The target was ATP synthase subunit s, mitochondrial-like, from Psyllidae.

Target sequence: MLPAAFCNTVLQSHKTCHLLVKRTFINYVFNRVSDKRRKEVGPDRACAEWLMRNGAFIRWIGQSEFVSHYNLLPLDKKIEGTFYIEEVKADQNASIMYYGFRHFEGCNHINKLTLDNVKTIDDRAIKRLNYLQHTLKYLYIGDCKEVTAESLPYLTQLQKLKLLHLKNLNIKDYTLLEEKLPPDCKITIE

Starting binder sequence: MITLAEVLADPKKKKQFKELTDEFFDRLDEESKKNDEFYGDPENFPMEEFSKIFEKKVEEFLKSL

Predicted starting complex, target first:
């Protein structure tokens, strides 16, 4: 969870009619990739930090439960151990966006991703799911109003998918998915 | 001058704005990589300076519409 006090403090320092511009910039900064941090803790831990500071949740390999709070992550670089993300979920409270999706690069164990009404997800973000193309088996995208038919070619690159579940998207024709995805991939359209 | 809220409500102008933001932040990322040891540390990231540059770019964009 992103510290609400930090966000409110930054917004409160700007008494202008351009608050939307400020929010746009801040959202990009909170999604920004730090290569220094990735070197310090590895791609999986850095990715988990990015996801959870922006309101998404992760589940580690070997764990049955999602990490419930940001502060439960192994934040100190001196912490030792194996931490590989297996599952990611995000809903309407998340602010992850395409700019941050490079965090998935080098995360070699993520097999399930749920994007449920994530307001900040658009076709640019779907394009960058290619970082997960070798491991992603289960993908749900529902009620993401900024995802359009432009994303269909990007989804066809995810050749390891076993289940693609799409719900209430601004797309009329899904034929490309049936043509290009593997025959053993179940495609559910709602 | 048109507002950003009005831009985001118009599909064509919204696309133009997304292209502007993509270009700006891609350049920011490229510039940051040139000195990753410095800019990779959140304490050294010049939040206020880049925010002002971004705001000016958005203002120029809005005026061009």
């Amino acid at each position: 969870m992103l510290p609400a006090a930090f966000c409110n403090t930054v917004l409160q320092s700007h008494k202008t009619c351009h608050l939307l511009v400020k929010r746009t910039f801040i959202n990009y900064v909170f999604n920004r990739v730090s290569d220094k941090r990735r070197k310090e803790v590895g791609p999986d831990r850095a990715c988990a930090e990015w996801l959870m500071r922006n309101g998404a949740f992760i589940r580690w390999i070997g764990q049955s439960e999602f990490v419930s709070h940001y502060n439960l992550l192994p934040l100190d670089k001196k912490i030792e151990g194996t931490f590989y993300i297996e599952e990611v979920k995000a809903d309407q409270n998340a602010s992850i966006m395409y700019y941050g999706f490079r965090h998935f690069e080098g995360c070699n164990h993520i097999n399930k991703l749920t994007l449920d009404n994530v307001k900040t997800i658009d076709d640019r973000a779907i394009k960058r799911l290619n970082y997960l193309q070798h491991t992603l088996k289960y993908l749900y995208i529902g009620d993401c109003k900024e995802v359009t038919a432009e994303s269909l070619p990007y989804l066809t690159q995810l050749q390891k998918l076993k289940l693609l579940h799409l719900k209430n998207l601004n797309i009329k024709d899904y034929t490309l998915l049936e043509e290009k995805l593997p025959p053993d991939c179940k495609i559910t359209i709602e | 001058m048109i507002t950003l809220a009005e831009v985001l409500a118009d599909p064509k102008k919204k696309k133009q704005f997304k292209e502007l933001t993509d270009e700006f932040f891609d350049r920011l990322d490229e510039e940051s990589k040139k000195n990753d040891e410095f800019y990779g540390d959140p304490e050294n990231f010049p939040m206020e300076e880049f925010s002002k540059i971004f705001e000016k770019k958005v203002e120029e964009f809005l005026k061009s519409l």

All structures and binding effects described here, however plausible, were computed and not measured.

## Mutant 1: position 50

The substitution of F to A at position 50 was predicted to be unfavorable for binding. In the starting design, the first parent, F50 lay in helix 3 and rested against the target's F25. Alanine still reached that ring, but a methyl group offers much less nonpolar surface than a phenyl group, which probably accounted for the decline. Elsewhere, the binder's D41 settled against the target's K36, while its D36 lost a hydrogen bond to the backbone of that lysine. The parent was retained.

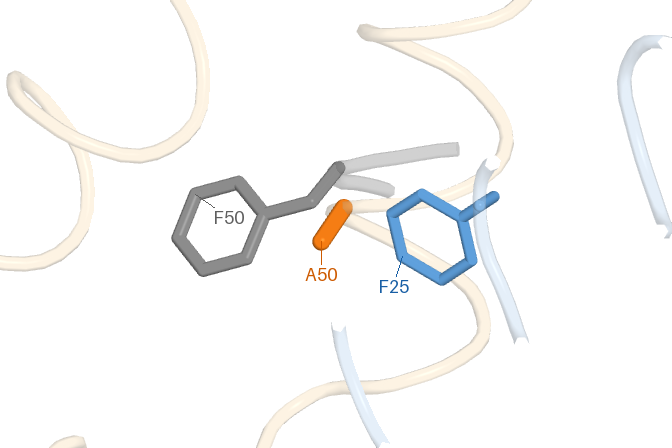
F to A at binder position 50 beside target F25, with the old side chain in gray, the new one in orange and target residues in blue. Each close-up shows one of several predicted models, with close polar atoms joined by dashes; the text follows the consensus of the predictions, so the two can differ.

## Mutant 2: position 55

Modelling E to D at position 55 suggested poorer binding to the target. The parent's E55, in helix 3, lay against the target's V21 and K22. Aspartate formed a salt bridge with K22, and the binder's S51 gained a hydrogen bond to the same lysine, but the packing at position 55 was lost. Although the two acids carry the same charge, glutamate has an extra methylene group and suits a helix better. These advantages apparently outweighed the new polar contacts, and E55 was kept.

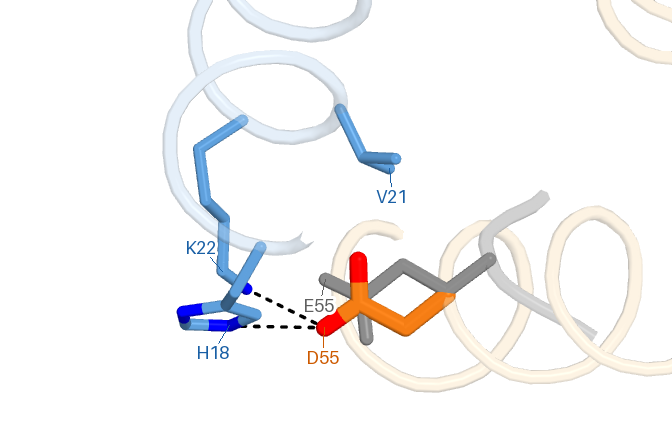
E to D at binder position 55, with target H18, V21 and K22.

## Mutant 3: position 36

Against the target, the mutant with D to Y at position 36 was predicted to perform far worse than the parent. The binder's D36, a loop residue, had hydrogen-bonded to the backbone of the target's K36, despite lying near the like charge of the target's D35. Tyrosine removed that potential repulsion, yet the mutant could not be placed reliably on the target. A bulky ring may have been a poor fit where a small acid had served, and the substitution was dropped.

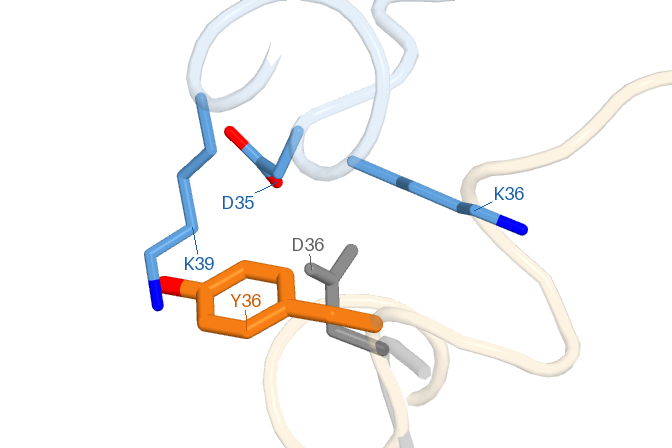
D to Y at binder position 36, with target D35, K36 and K39.

## Mutant 4: position 45

For F to Y at position 45, the predicted effect on binding was favorable. Both rings sat in the binder's loop and leaned on the target's V29 and R32. Tyrosine preserves the aromatic surface while adding a hydroxyl group, which may suit a site bordered by both a valine and an arginine. No new hydrogen bond to the target appeared, however, so the contacts did not explain the gain. This mutant became the parent.

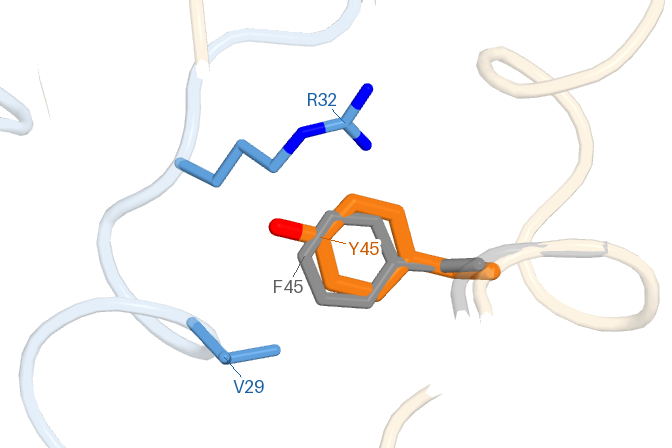
F to Y at binder position 45, with target V29 and R32.

## Mutant 5: position 54

Calculations on F to L at position 54 suggested much poorer binding. From helix 3, F54 had spanned the target's V21, T24 and F25, whereas leucine reached only V21. The binder's F25 and L28 picked up contacts with target T24 and F25, respectively, but its T21 lost both its hydrogen bond and its packing with the target's Y28. Hydrophobic character alone was evidently insufficient, and the broad, flat ring seemed necessary to cover this patch. F54 was retained.

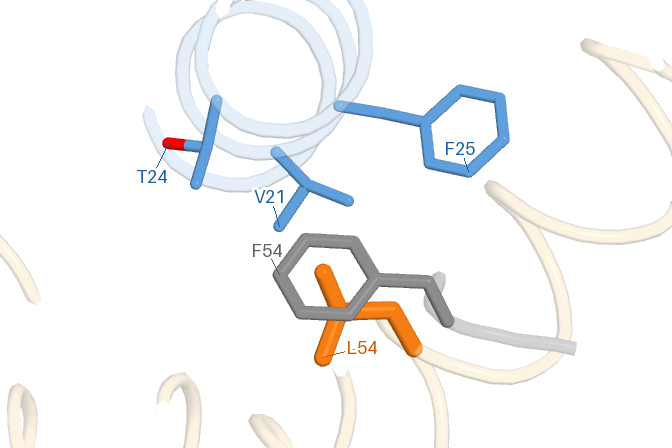
F to L at binder position 54, with target V21, T24 and F25.

## Mutant 6: positions 45 and 58

The mutant combining Y to K at position 45 with V to L at position 58 was expected to bind far less well than the parent. The loop residue Y45 had rested on the target's V29 and R32, and V58, in helix 3, on its V21. No dependable model of the new complex emerged. Lysine could have been repelled by R32, or the larger leucine could have crowded V21. Neither substitution was tested alone, so their effects could not be separated, and both were discarded.

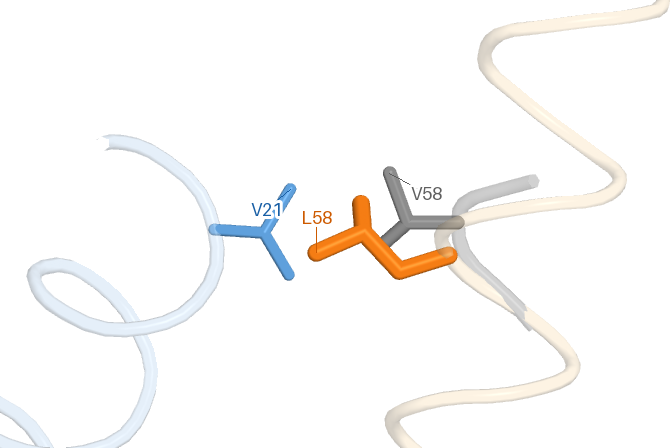
V to L at binder position 58 near target V21, with the mutant laid onto the parent's pose.

## Mutant 7: position 37

The substitution of E to D at position 37 was computed to favor binding. In the binder's loop, E37 had only grazed the target's K36, whereas D37 lay against it and formed a salt bridge. The shorter side chain presumably held its carboxylate in a better position. The same exchange had cost packing at position 55, but here there was little to lose.

Other contacts also shifted. The binder's F24 and L28 met the target's F25, and the binder's K33 was no longer close to the like charge of target R102, although the hydrogen bond from binder T21 to target Y28 was lost. The salt bridge may therefore have been only part of the benefit. D37 joined Y45 in the new parent.

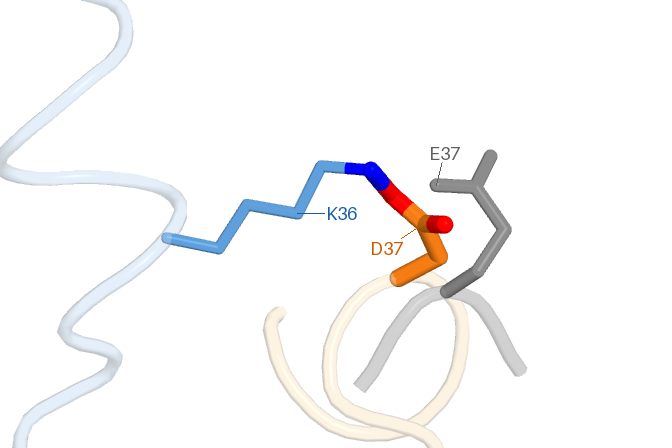
E to D at binder position 37 beside target K36, with the parent laid onto the mutant's pose.

## Mutant 8: positions 22 and 24

Modelling D to S at position 22 together with F to Y at position 24 suggested better binding. Both positions lay in helix 2. D22 had formed hydrogen bonds with the target's Y28 and Y98 and a salt bridge with its R124, while serine made only a hydrogen bond to R124. F24 had touched the target's F25, but tyrosine found no lasting partner on the target.

These local losses did not explain the improvement, which may have come from adjustments nearby. The binder's K15 gained a salt bridge with target E150, its F17 and L4 made contact with target T24 and V21, respectively, and its K18 was no longer close to the positive charge of R124. Neither substitution could be credited individually, and both were carried into the new parent.

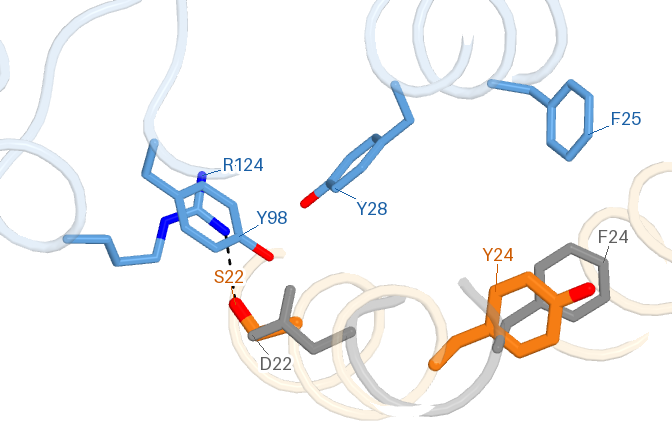
D to S at binder position 22 and F to Y at position 24, with target F25, Y28, Y98 and R124.

## Mutant 9: position 18

Against the target, the mutant with K to Y at position 18 fared far worse than the parent in the predictions. K18 extended from helix 2 along the target's R124 and formed salt bridges with its D122 and E146. With tyrosine, the binder's placement became uncertain. A neutral ring cannot balance neighboring carboxylates as the flexible, positively charged lysine can, which was the likely cause. K18 was kept.

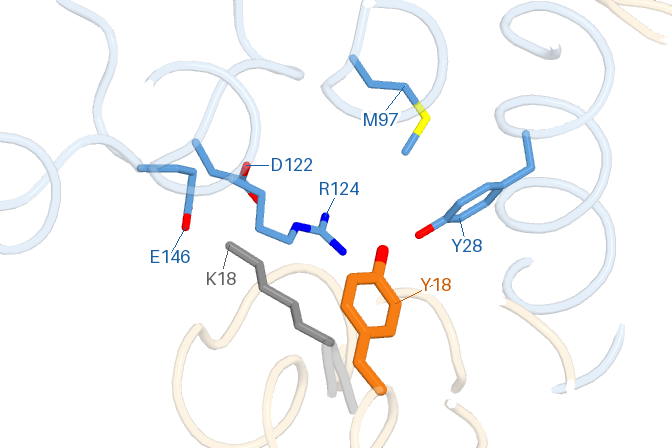
K to Y at binder position 18, laid onto the parent's pose, with target Y28, M97, D122, R124 and E146.

## Mutant 10: position 59

For E to L at position 59, the predicted effect was strongly unfavorable. E59, in helix 3, had no consistent contact with the target, and leucine merely brushed the target's C17. The binder's L28 gained contact with target Y28, but its L4, F17 and T21 lost interactions with target V21, T24 and Y28, respectively. The contacts at position 59 itself did not explain so large a decline, which may have reflected a change in how the helices sat. The parent was retained.

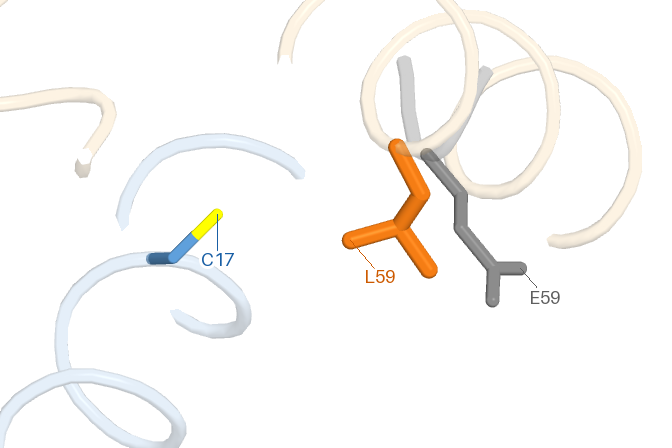
E to L at binder position 59, with target C17.

## Mutant 11: positions 4 and 28

Calculations on L to I at position 4 combined with L to F at position 28 pointed to much poorer binding. In helix 1, L4 had lain against the target's L20 and V21, whereas isoleucine met C17 and L20. In helix 2, L28 had made only glancing contact with the target's Y99, whereas phenylalanine pressed against the target's F25 and Y28.

The binder also shifted on the target. Its loop gained contacts with target R32 and K36, but its F17 left target T24, and its D26 lost both a hydrogen bond and packing with target Y98. The added ring or the altered branching may have displaced a good existing fit. Neither substitution was kept.

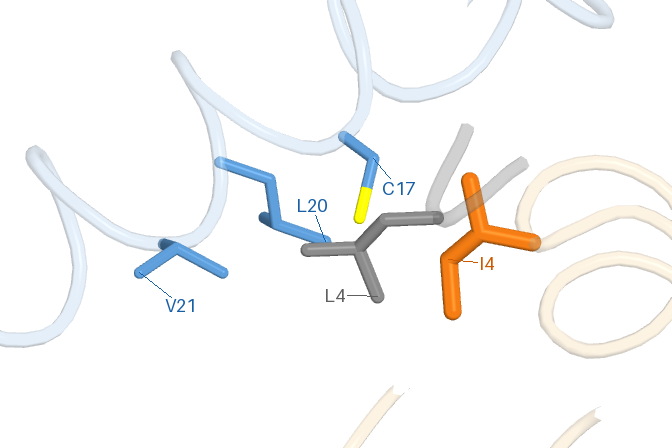
L to I at binder position 4, with target C17, L20 and V21.

## Mutant 12: position 26

The mutant with D to S at position 26 was predicted to perform far worse than the parent. D26, in helix 2, had lain against the target's Y98 and hydrogen-bonded to it. With serine, no convincing binding arrangement was found. Serine can form hydrogen bonds, but it is shorter and uncharged, so this site probably depended on the reach or charge of the carboxylate. D26 was retained.

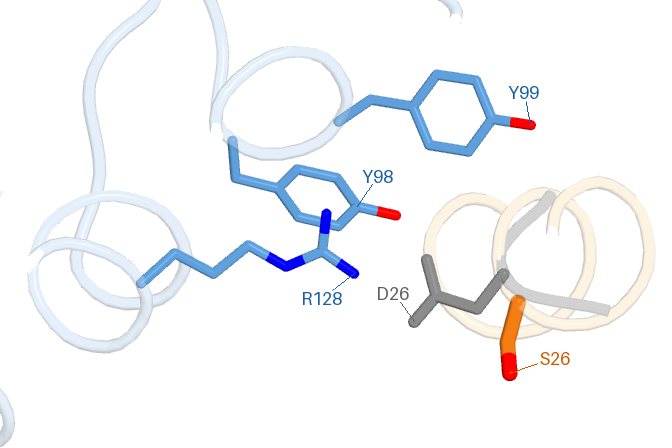
D to S at binder position 26, laid onto the parent's pose, with target Y98, Y99 and R128.

## Mutant 13: position 62

The substitution of L to F at position 62 was computed to be highly unfavorable. L62 lay near the end of helix 3, only just in reach of the target's C17, and the mutant had no well-defined position on the target. Losing so marginal a contact hardly explained this result. The larger ring may instead have disturbed the packing of the binder's own helices. The parent was unchanged.

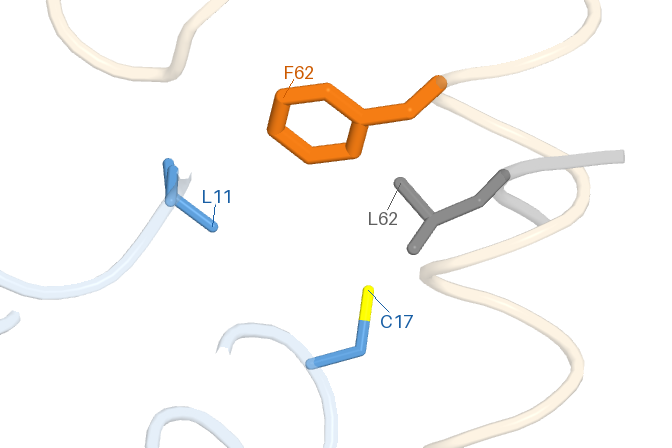
L to F at binder position 62, with target L11 and C17.

## Mutant 14: positions 18 and 62

Modelling K to E at position 18 with L to P at position 62 suggested much weaker binding. The parent's K18 had paired with the target's D122 and E146, and its L62 had skimmed the target's C17, but the mutant gave no trustworthy complex. Glutamate would bring a negative charge to an acidic site, and proline, lacking a backbone NH, could disrupt the end of helix 3. Each position had already proved sensitive on its own, so either substitution might have sufficed. Both were dropped.

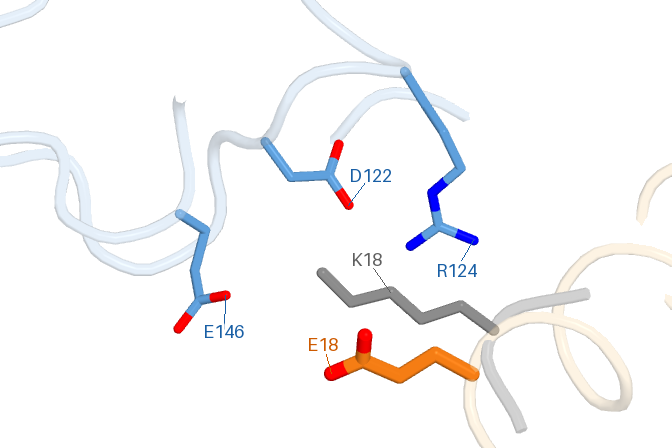
K to E at binder position 18, with target D122, R124 and E146.

## Mutant 15: position 17

Against the target, the mutant with F to S at position 17 was expected to do far worse than the parent. F17, in helix 2, had rested on the target's T24, and with serine the binding mode could not be established. A small polar side chain would leave most of the ring's space empty, possibly loosening both the interface and the binder's core. F17 was kept.

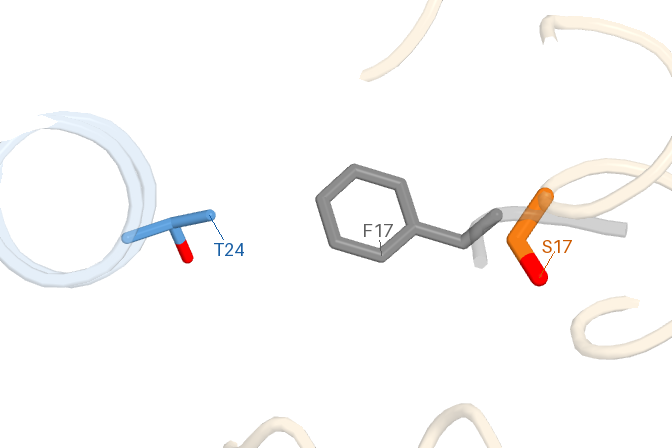
F to S at binder position 17 near target T24, with the mutant laid onto the parent's pose.

## Mutant 16: positions 22 and 26

Together, S to T at position 22 and D to M at position 26 were predicted to be strongly unfavorable. These helix 2 residues had hydrogen-bonded to the target's R124 and Y98, respectively, and the mutant could not be positioned with any certainty. Threonine retains a hydroxyl group but adds a branch, while methionine removes the carboxylate. Because serine at position 26 had been similarly damaging, the loss of D26 could have been enough, and the effect of threonine remained unknown. The parent was retained.

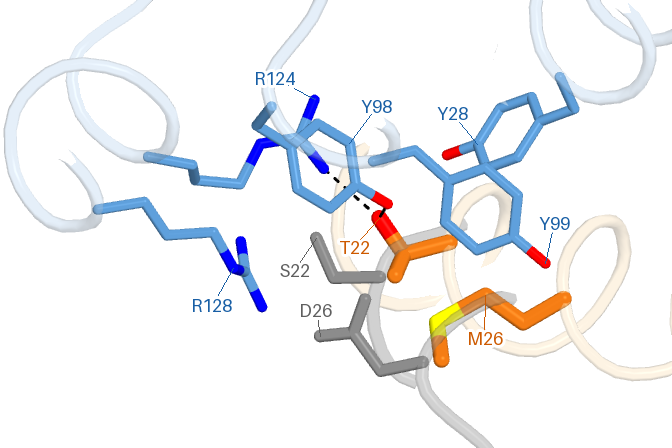
S to T at binder position 22 and D to M at position 26, with target Y28, Y98, Y99, R124 and R128.

## The resulting design

The best design was mutant 8, which carried D to S at position 22, F to Y at position 24, E to D at position 37 and F to Y at position 45. It was predicted to bind far better than the starting design, and its interface was modelled with confidence.

Final binder sequence: MITLAEVLADPKKKKQFKELTSEYFDRLDEESKKNDDFYGDPENYPMEEFSKIFEKKVEEFLKSL

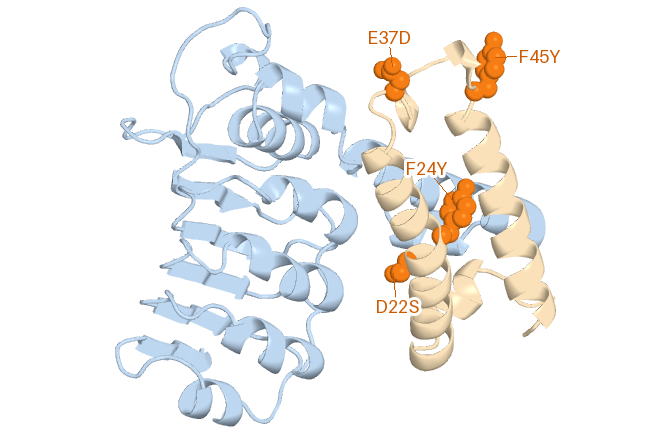
The whole final complex, with the target in pale blue, the binder in pale orange and the side chains that differ from the start as orange spheres.

## What the predictions favored

The predictions favored broad nonpolar coverage of the target's L20, V21, T24 and F25. The binder's F17, F50 and F54 were best left as large aromatic residues, and E55 did better than a shorter acid. Its L4, F25, M47 and V58 completed this surface, although none was varied alone.

Around that patch, the models favored specific polar partners: lysine at binder position 18 for the target's D122 and E146, aspartate at position 26 for its Y98, and aspartate at position 36 near its K36 and K39. Untested support came from the binder's K14, K15 and D29, which paired with target E146, E150 and R102, respectively, and from its T21, which hydrogen-bonded to target Y28. S22 and Y24 were favored as a pair. D37 and Y45 were each favored individually, although neither stood out among the contacts of the final model.

The substitutions to avoid, according to these predictions, were those that shrank the aromatic side chains, removed the charge at position 18, 26 or 36, or added hydrophobic surface at position 59 or 62, where even residues with little target contact proved sensitive to change.